Interviewer: What is the target?

Designer: It is a DUF2262 domain-containing protein from an unclassified Psychrobacillus, possibly just one domain of it. The binder is a 92-residue minibinder. Every structure and binding outcome here is computed, and nothing is measured.

Interviewer: The target sequence is: MNSSIYSDALGLFSYDERTKKFKNCEGNIFWSLNSNNIVDAKQLLLIAESLFTSIEIFHKQVGTSVAAYLLDYKNDFWPEYDENDPTLSWDAVDAGDYNITHEKFVSSITLYDVVISKEVINCEFHDGDLFGGHRIHATFSHDLKILEASI

The binder starts as: SVEIEEEGFTEEEKELIEEIVKMVVEAVIRKGKNKKEVRKEIRDFLKENGRKAKSVRVYISDKVILVSVTLEPPKRLVLSMNREELEEEASQ

Backbone model:
């Protein structure tokens, strides 16, 4: 049986049998409510609506948290350098001359997918070529404290 | 635990890799050395053994130690170490 949940702010969420979530796209973000129960999904929707109401704050909070979590990984271990690249100075790499700033990291990534679950929020970002086109995954508590991020 | 990615290394080179693993564990877990000190130790060790690293990358967090060493391409070593497990083992 197909079920739907209507949001004035986020539009019509339709239940997707394949992923078992209520889904819709708004604000260039794919929103998912991770429940197969319409009553529970309506509670998750309240969280999504709250985030969307202050969407610029939400973008900034999750983006800066991901940057704080992954910046050292980016600068210390990534990218995997092409050892045959004649333009690459390994002395400069070791000195940190190719490091990016926190601000550059934040401005490079783009949030595009948000899954609201009972206990956590999962976000995915386009990496802005920071990680070779790999998407960035991050898990947050409902009060937007970062729990984990990975490539 | 220690995961090792190595390709095309000889038995002599594999012995050097085992020494690098021991060196990194001692430097980070026992002596608390930072990424710059670990990179220098790896480069110095390889130089003493007649090898020059094209690159040495080290990342250290509270959960993981990652090391990438490129000798002469395509010979590349990648170490991934679970720091929490290594610290537990060292505390016994």
């Amino acid at each position: 049986m197909n079920s739907s949940i209507y949001s004035d702010a986020l539009g019509l969420f339709s239940y997707d049998e394949r992923t078992k979530k209520f889904k819709n796209c708004e604000g260039n973000i794919f929103w998912s409510l991770n429940s197969n129960n319409i009553v529970d999904a309506k509670q998750l929707l309240l969280i999504a609506e709250s985030l969307f109401t202050s969407i610029e704050i939400f973008h900034k909070q999750v983006g800066t948290s991901v940057a704080a979590y992954l910046l050292d990984y980016k600068n210390d271990f990534w990218p995997e350098y092409d050892e045959n690249d004649p333009t690459l100075s390994w002395d400069a790499v070791d000195a940190g001359d190719y490091n990016i700033t926190h601000e550059k990291f934040v401005s490079s990534i783009t949030l595009y997918d948000v899954v609201i679950s009972k206990e956590v929020i999962n976000c995915e970002f386009h990496d802005g070529d920071l990680f070779g086109g790999h998407r960035i995954h991050a898990t947050f508590s409902h009060d937007l404290k970062i729990l984990e991020a990975s490539i | 635990s220690v995961e090792i990615e190595e390709e095309g290394f000889t038995e002599e080179e594999k012995e050097l890799i085992e020494e690098i693993v021991k060196m990194v564990v001692e430097a980070v877990i026992r002596k608390g050395k930072n990424k710059k000190e670990v990179r220098k130790e790896i480069r110095d060790f390889l130089k003493e053994n007649g090898r020059k690293a094209k690159s040495v990358r080290v990342y250290i967090s509270d959960k993981v130690i990652l090391v990438s060493v490129t000798l002469e391409p395509p010979k590349r070593l990648v170490l991934s170490m679970n720091r929490e497990e290594l610290e537990e083992e060292a505390s016994q």

Which part of the target matters here?

Designer: The site combines helical residues D72, Y73, D76, F77, W90, V93 and D94 with loop residues P79, Y81, E83, N84 and L88. It mixes aromatic rings with acidic groups.

Interviewer: The first trial is S55V, in the binder's second strand. What happens?

Designer: S55 has no assignable contacts, because the starting design cannot be placed reliably on the target. Predicted affinity is about unchanged. Placement stays uncertain with valine, so the parent sequence, our best so far, keeps serine.

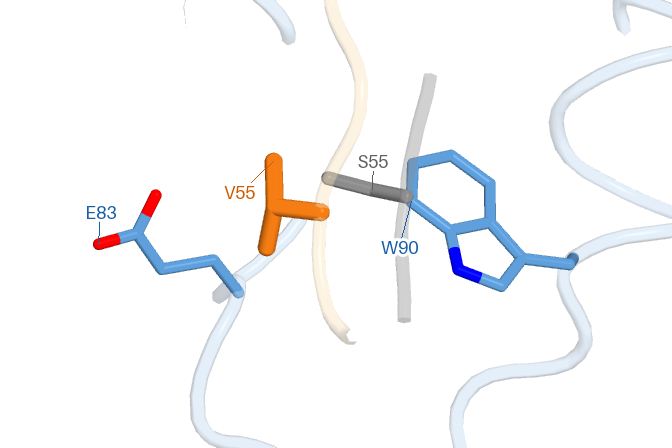
Binder substitution S55V near target E83 and W90, with the old side chain gray, the new one orange and target residues blue. Only one of the repeated predictions is pictured each time, with dashes for its possible hydrogen bonds; the discussion ignores those that don't recur across predictions.

Interviewer: What about R57W in that strand, with L66Y in the third?

Designer: Neither original residue has a known partner yet. The pair is expected to hurt. Two added aromatic rings leave the binding mode unresolved, and neither can be blamed individually.

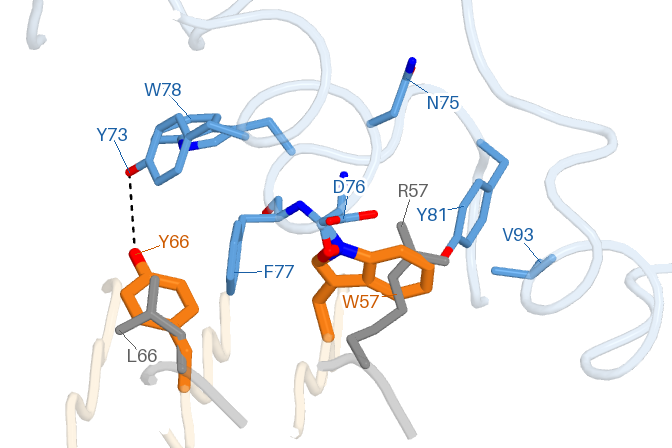
R57W and L66Y, with target residues including Y73, D76, F77 and W78.

Interviewer: And V67R, also in the third strand?

Designer: V67 likewise has no established contact. The variant is a poorer predicted binder, still without a dependable placement. Losing a branched, strand-friendly side chain might disturb the fold, but that is a guess.

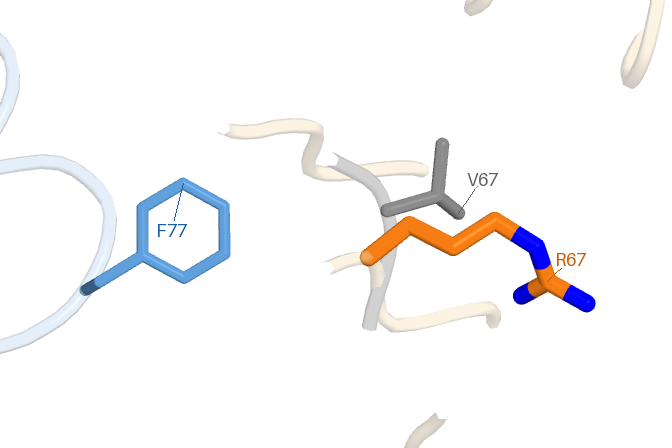
V67R beside target F77.

Interviewer: How does L66I fare on its own?

Designer: L66's partners remain unknown, and the substitution is disfavored by the calculation. Isoleucine only moves the branch closer to the backbone, but with no trustworthy complex, contacts cannot explain the result.

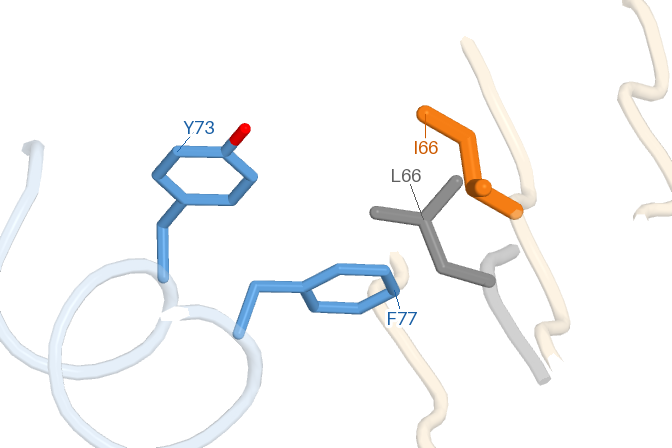
L66I with target Y73 and F77.

Interviewer: Next come S68G and T70S, together in the third strand.

Designer: Both begin without defined contacts. Predicted affinity is higher, and this becomes the parent sequence. A credible binding mode appears, with G68 grazing target F77 and S70 holding no consistent partner. Smaller side chains may let the sheet approach the target, though the credit belongs to the pair.

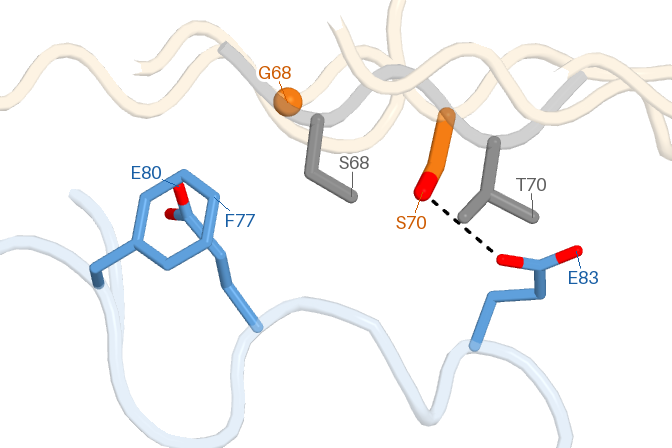
S68G and T70S with target F77, E80 and E83.

Interviewer: What do K54I and R57Y do in the second strand?

Designer: In the parent sequence, K54 brushes target E83 and R57 lies against target F77. This variant is a much poorer predicted binder, and its placement becomes uncertain. Removing two positive charges beside an acidic site could be responsible, but their effects are not separated.

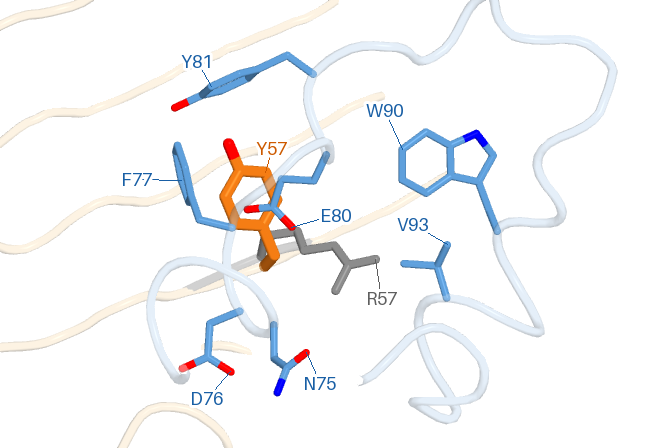
R57Y laid onto the earlier design's pose, with target residues including D76, F77 and Y81.

Interviewer: What if R57S is the only substitution?

Designer: It removes the arginine resting on target F77, and it is expected to hurt badly. The binder again loses its defined position. Arginine offers length, charge and a flat end that suits aromatic rings, a combination that serine, tyrosine and tryptophan all lack.

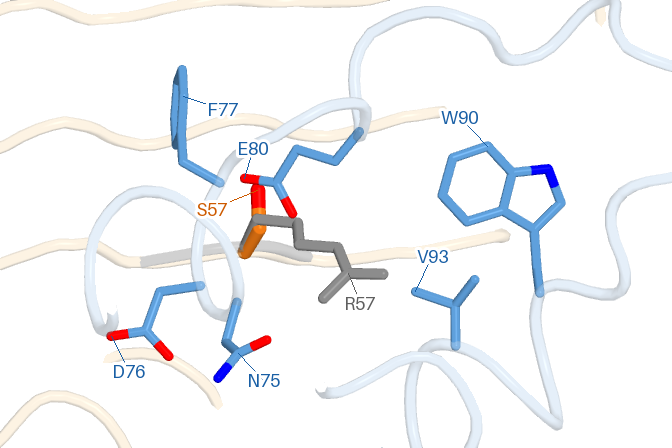
R57S laid onto the earlier design's pose, with target residues including D76, F77 and W90.

Interviewer: How about K75M, in the fourth strand?

Designer: K75 has no lasting contact with the target. Predicted affinity is lower with methionine, and the complex is no longer well defined. No lost contact accounts for that.

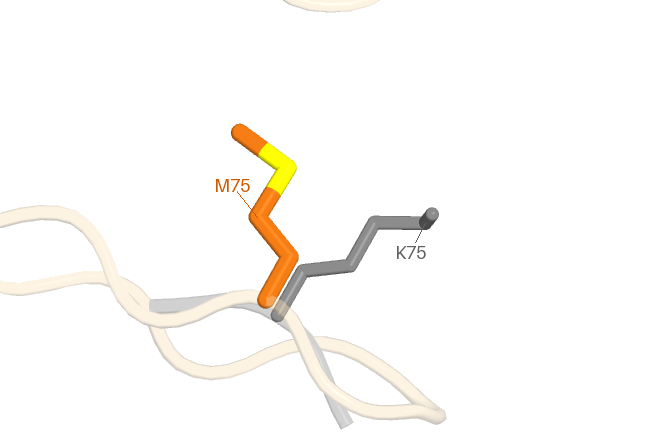
K75M laid onto the earlier design's pose, with no target residue close enough to draw.

Interviewer: And L66F combined with S70K?

Designer: L66 nestles against target Y73 and F77, while S70 has no regular partner. The calculation disfavors the combination and cannot place it reliably. Either larger residue might crowd the interface. Every replacement tried at 66 appears in a poorer predicted binder, hinting that leucine's shape suits it.

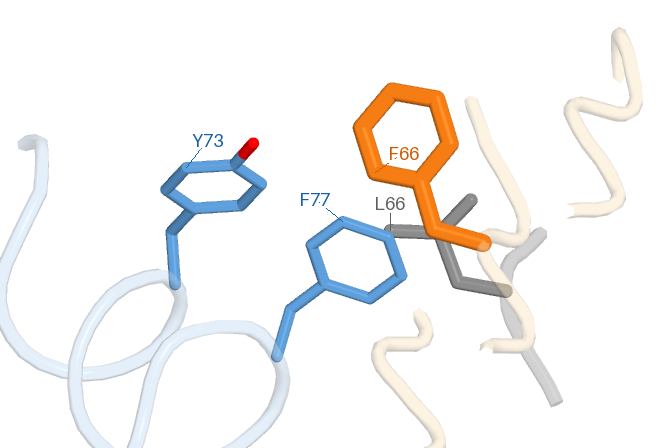
L66F with target Y73 and F77.

Interviewer: What about K36I, in the binder's second helix?

Designer: K36 makes no persistent target contact. Isoleucine is expected to help greatly and enters the parent sequence. The binder shifts, and I36 sits against target D94. Binder K54 now rests on target E83 and hydrogen-bonds to N84, while binder S55 meets target Y81. Since isoleucine cannot pair with an acid's charge, the gain probably reflects a better overall fit.

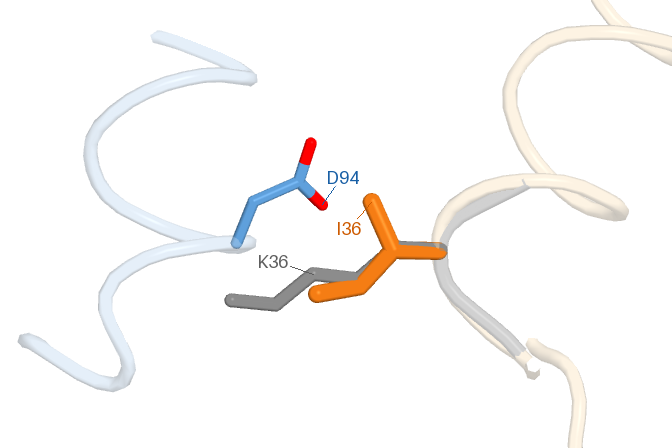
K36I with target D94, the old binder laid onto the new pose.

Interviewer: What does K35Y do next door?

Designer: K35 lies against target D76 and forms a salt bridge with it. Predicted affinity is far lower, and the binding mode dissolves into uncertainty. Neutral, bulky tyrosine cannot make that bridge and may also fit poorly.

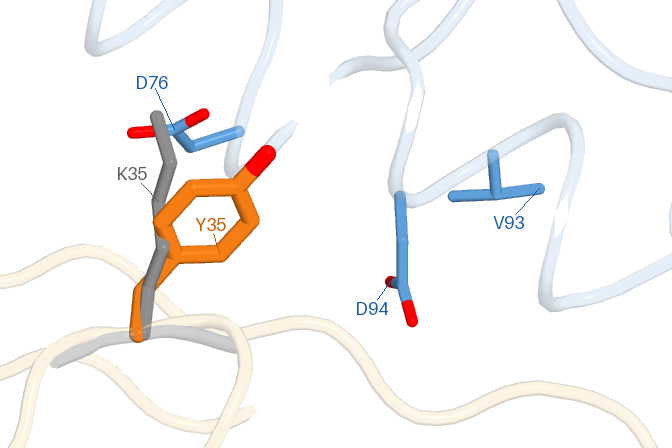
K35Y laid onto the earlier design's pose, with target D76, V93 and D94.

Interviewer: R43K keeps the charge, farther along that helix. What follows?

Designer: R43 leans on target W90. The substitution is strongly disfavored by the calculation. Lysine only skims target W90 and D94, and binder S55 loses target Y81. Arginine's broad guanidinium group probably covers the tryptophan ring better than lysine's small amine.

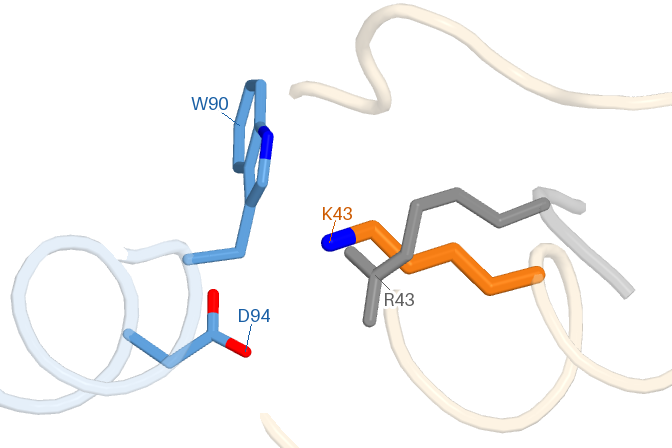
R43K with target W90 and D94.

Interviewer: And R76E, a charge reversal in the fourth strand?

Designer: Binder R76 forms a salt bridge with target E83. The variant is a better predicted binder and becomes the parent sequence. E76 has no stable target contact, so the contacts do not explain the gain. A modelled salt bridge is not always worth preserving.

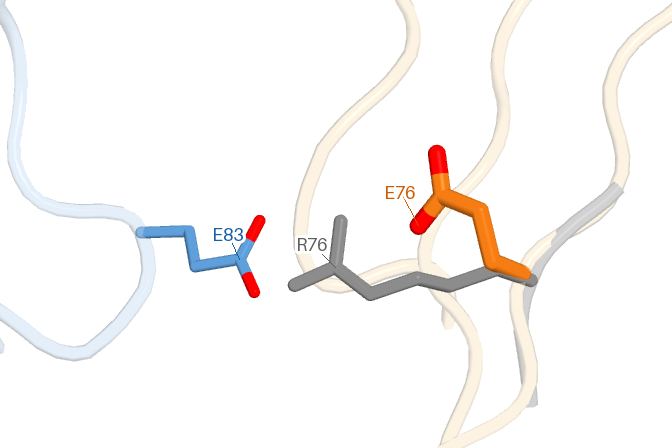
R76E with target E83.

Interviewer: How does A90L do, in the third helix?

Designer: Binder A90 has no sustained contact with the target. The calculation is roughly indifferent, so alanine stays. Leucine finds no partner either, which probably explains why its extra bulk adds nothing.

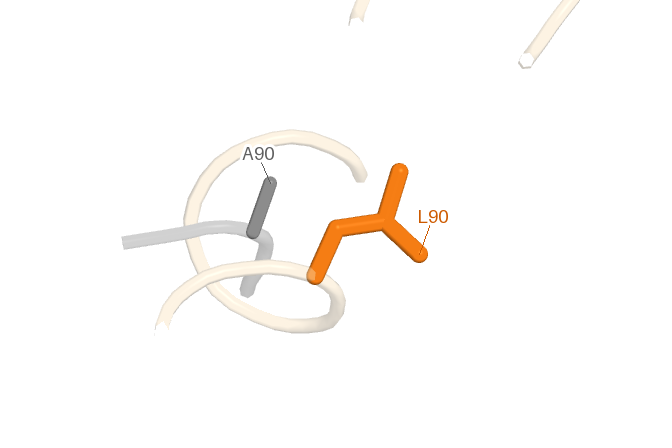
A90L, with no target residue close enough to draw.

Interviewer: What happens with K35R?

Designer: K35 still has its close contact and salt bridge with target D76. Arginine is expected to hurt substantially. It keeps both interactions, so they do not explain the loss. Taken with tyrosine, this suggests the position needs lysine's slender shape as well as its charge.

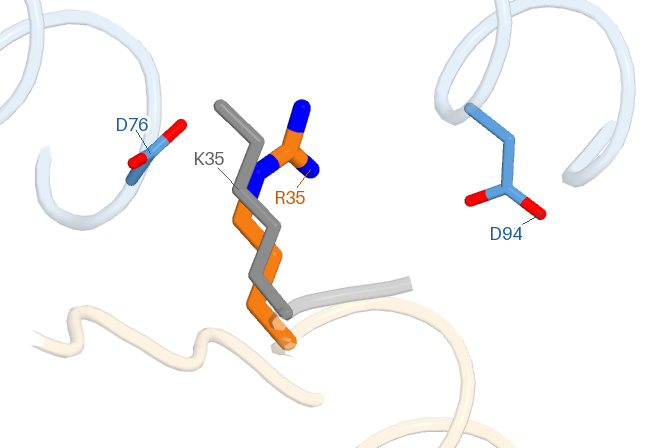
K35R with target D76 and D94.

Interviewer: And R43K again, now that the parent sequence carries R76E?

Designer: R43 still rests on target W90, and lysine again gives a much poorer predicted binder. This time K43 keeps that contact. Binder R39 also reaches target W90 and S55 meets target E83, but K54 no longer nestles against E83, nor S55 against Y81. Both trials suggest that arginine helps seat the wider interface.

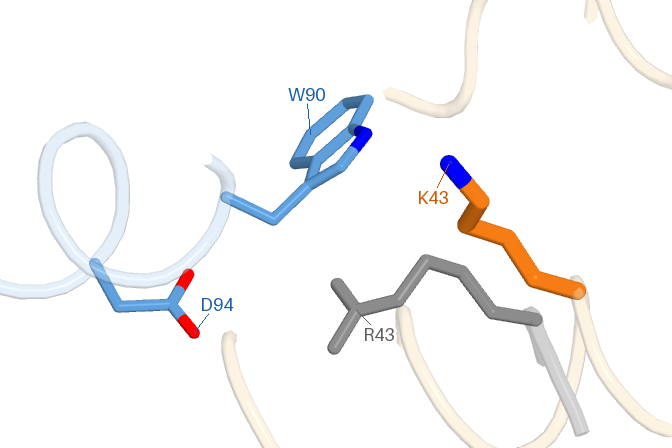
R43K in the R76E background, with target W90 and D94.

Interviewer: Which design is best overall?

Designer: The one carrying K36I, S68G, T70S and R76E. Its predicted affinity is far higher than at the start, and its interface is modelled with confidence.

Its sequence is: SVEIEEEGFTEEEKELIEEIVKMVVEAVIRKGKNKIEVRKEIRDFLKENGRKAKSVRVYISDKVILVGVSLEPPKELVLSMNREELEEEASQ

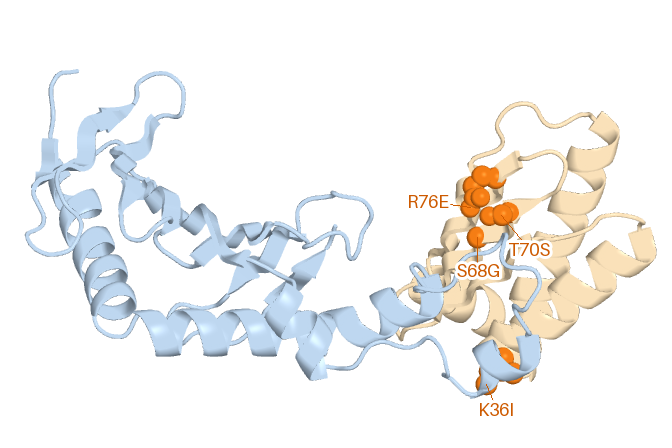
The final complex, with the target pale blue, the binder pale orange and side chains that differ from the start as orange spheres.

Interviewer: So what does this target want from a binder?

Designer: The predictions favor a helix and sheet that cover its aromatic rings and meet its acids. On the binder's helix, that means lysine at 35 for target D76, isoleucine at 36 against D94, and arginine at 43 on W90. Binder R39 also forms a salt bridge with D94, though no trial varies it.

On the sheet, they favor arginine at 57 against target F77 and P79, and leucine at 66 against Y73 and F77. Binder Y59, also untested, spans target D72, Y73, D76 and F77. At the target's loop, binder K54 hydrogen-bonds to N84, S55 contacts Y81, and both S55 and S70 hydrogen-bond to E83.

They also favor small residues at binder 68 and 70 as a pair, glutamate over arginine at 76, and keeping V67 and K75. They disfavor replacing R57 or L66, putting tyrosine at 35, and exchanging lysine and arginine at 35 or 43, where charge alone appears insufficient.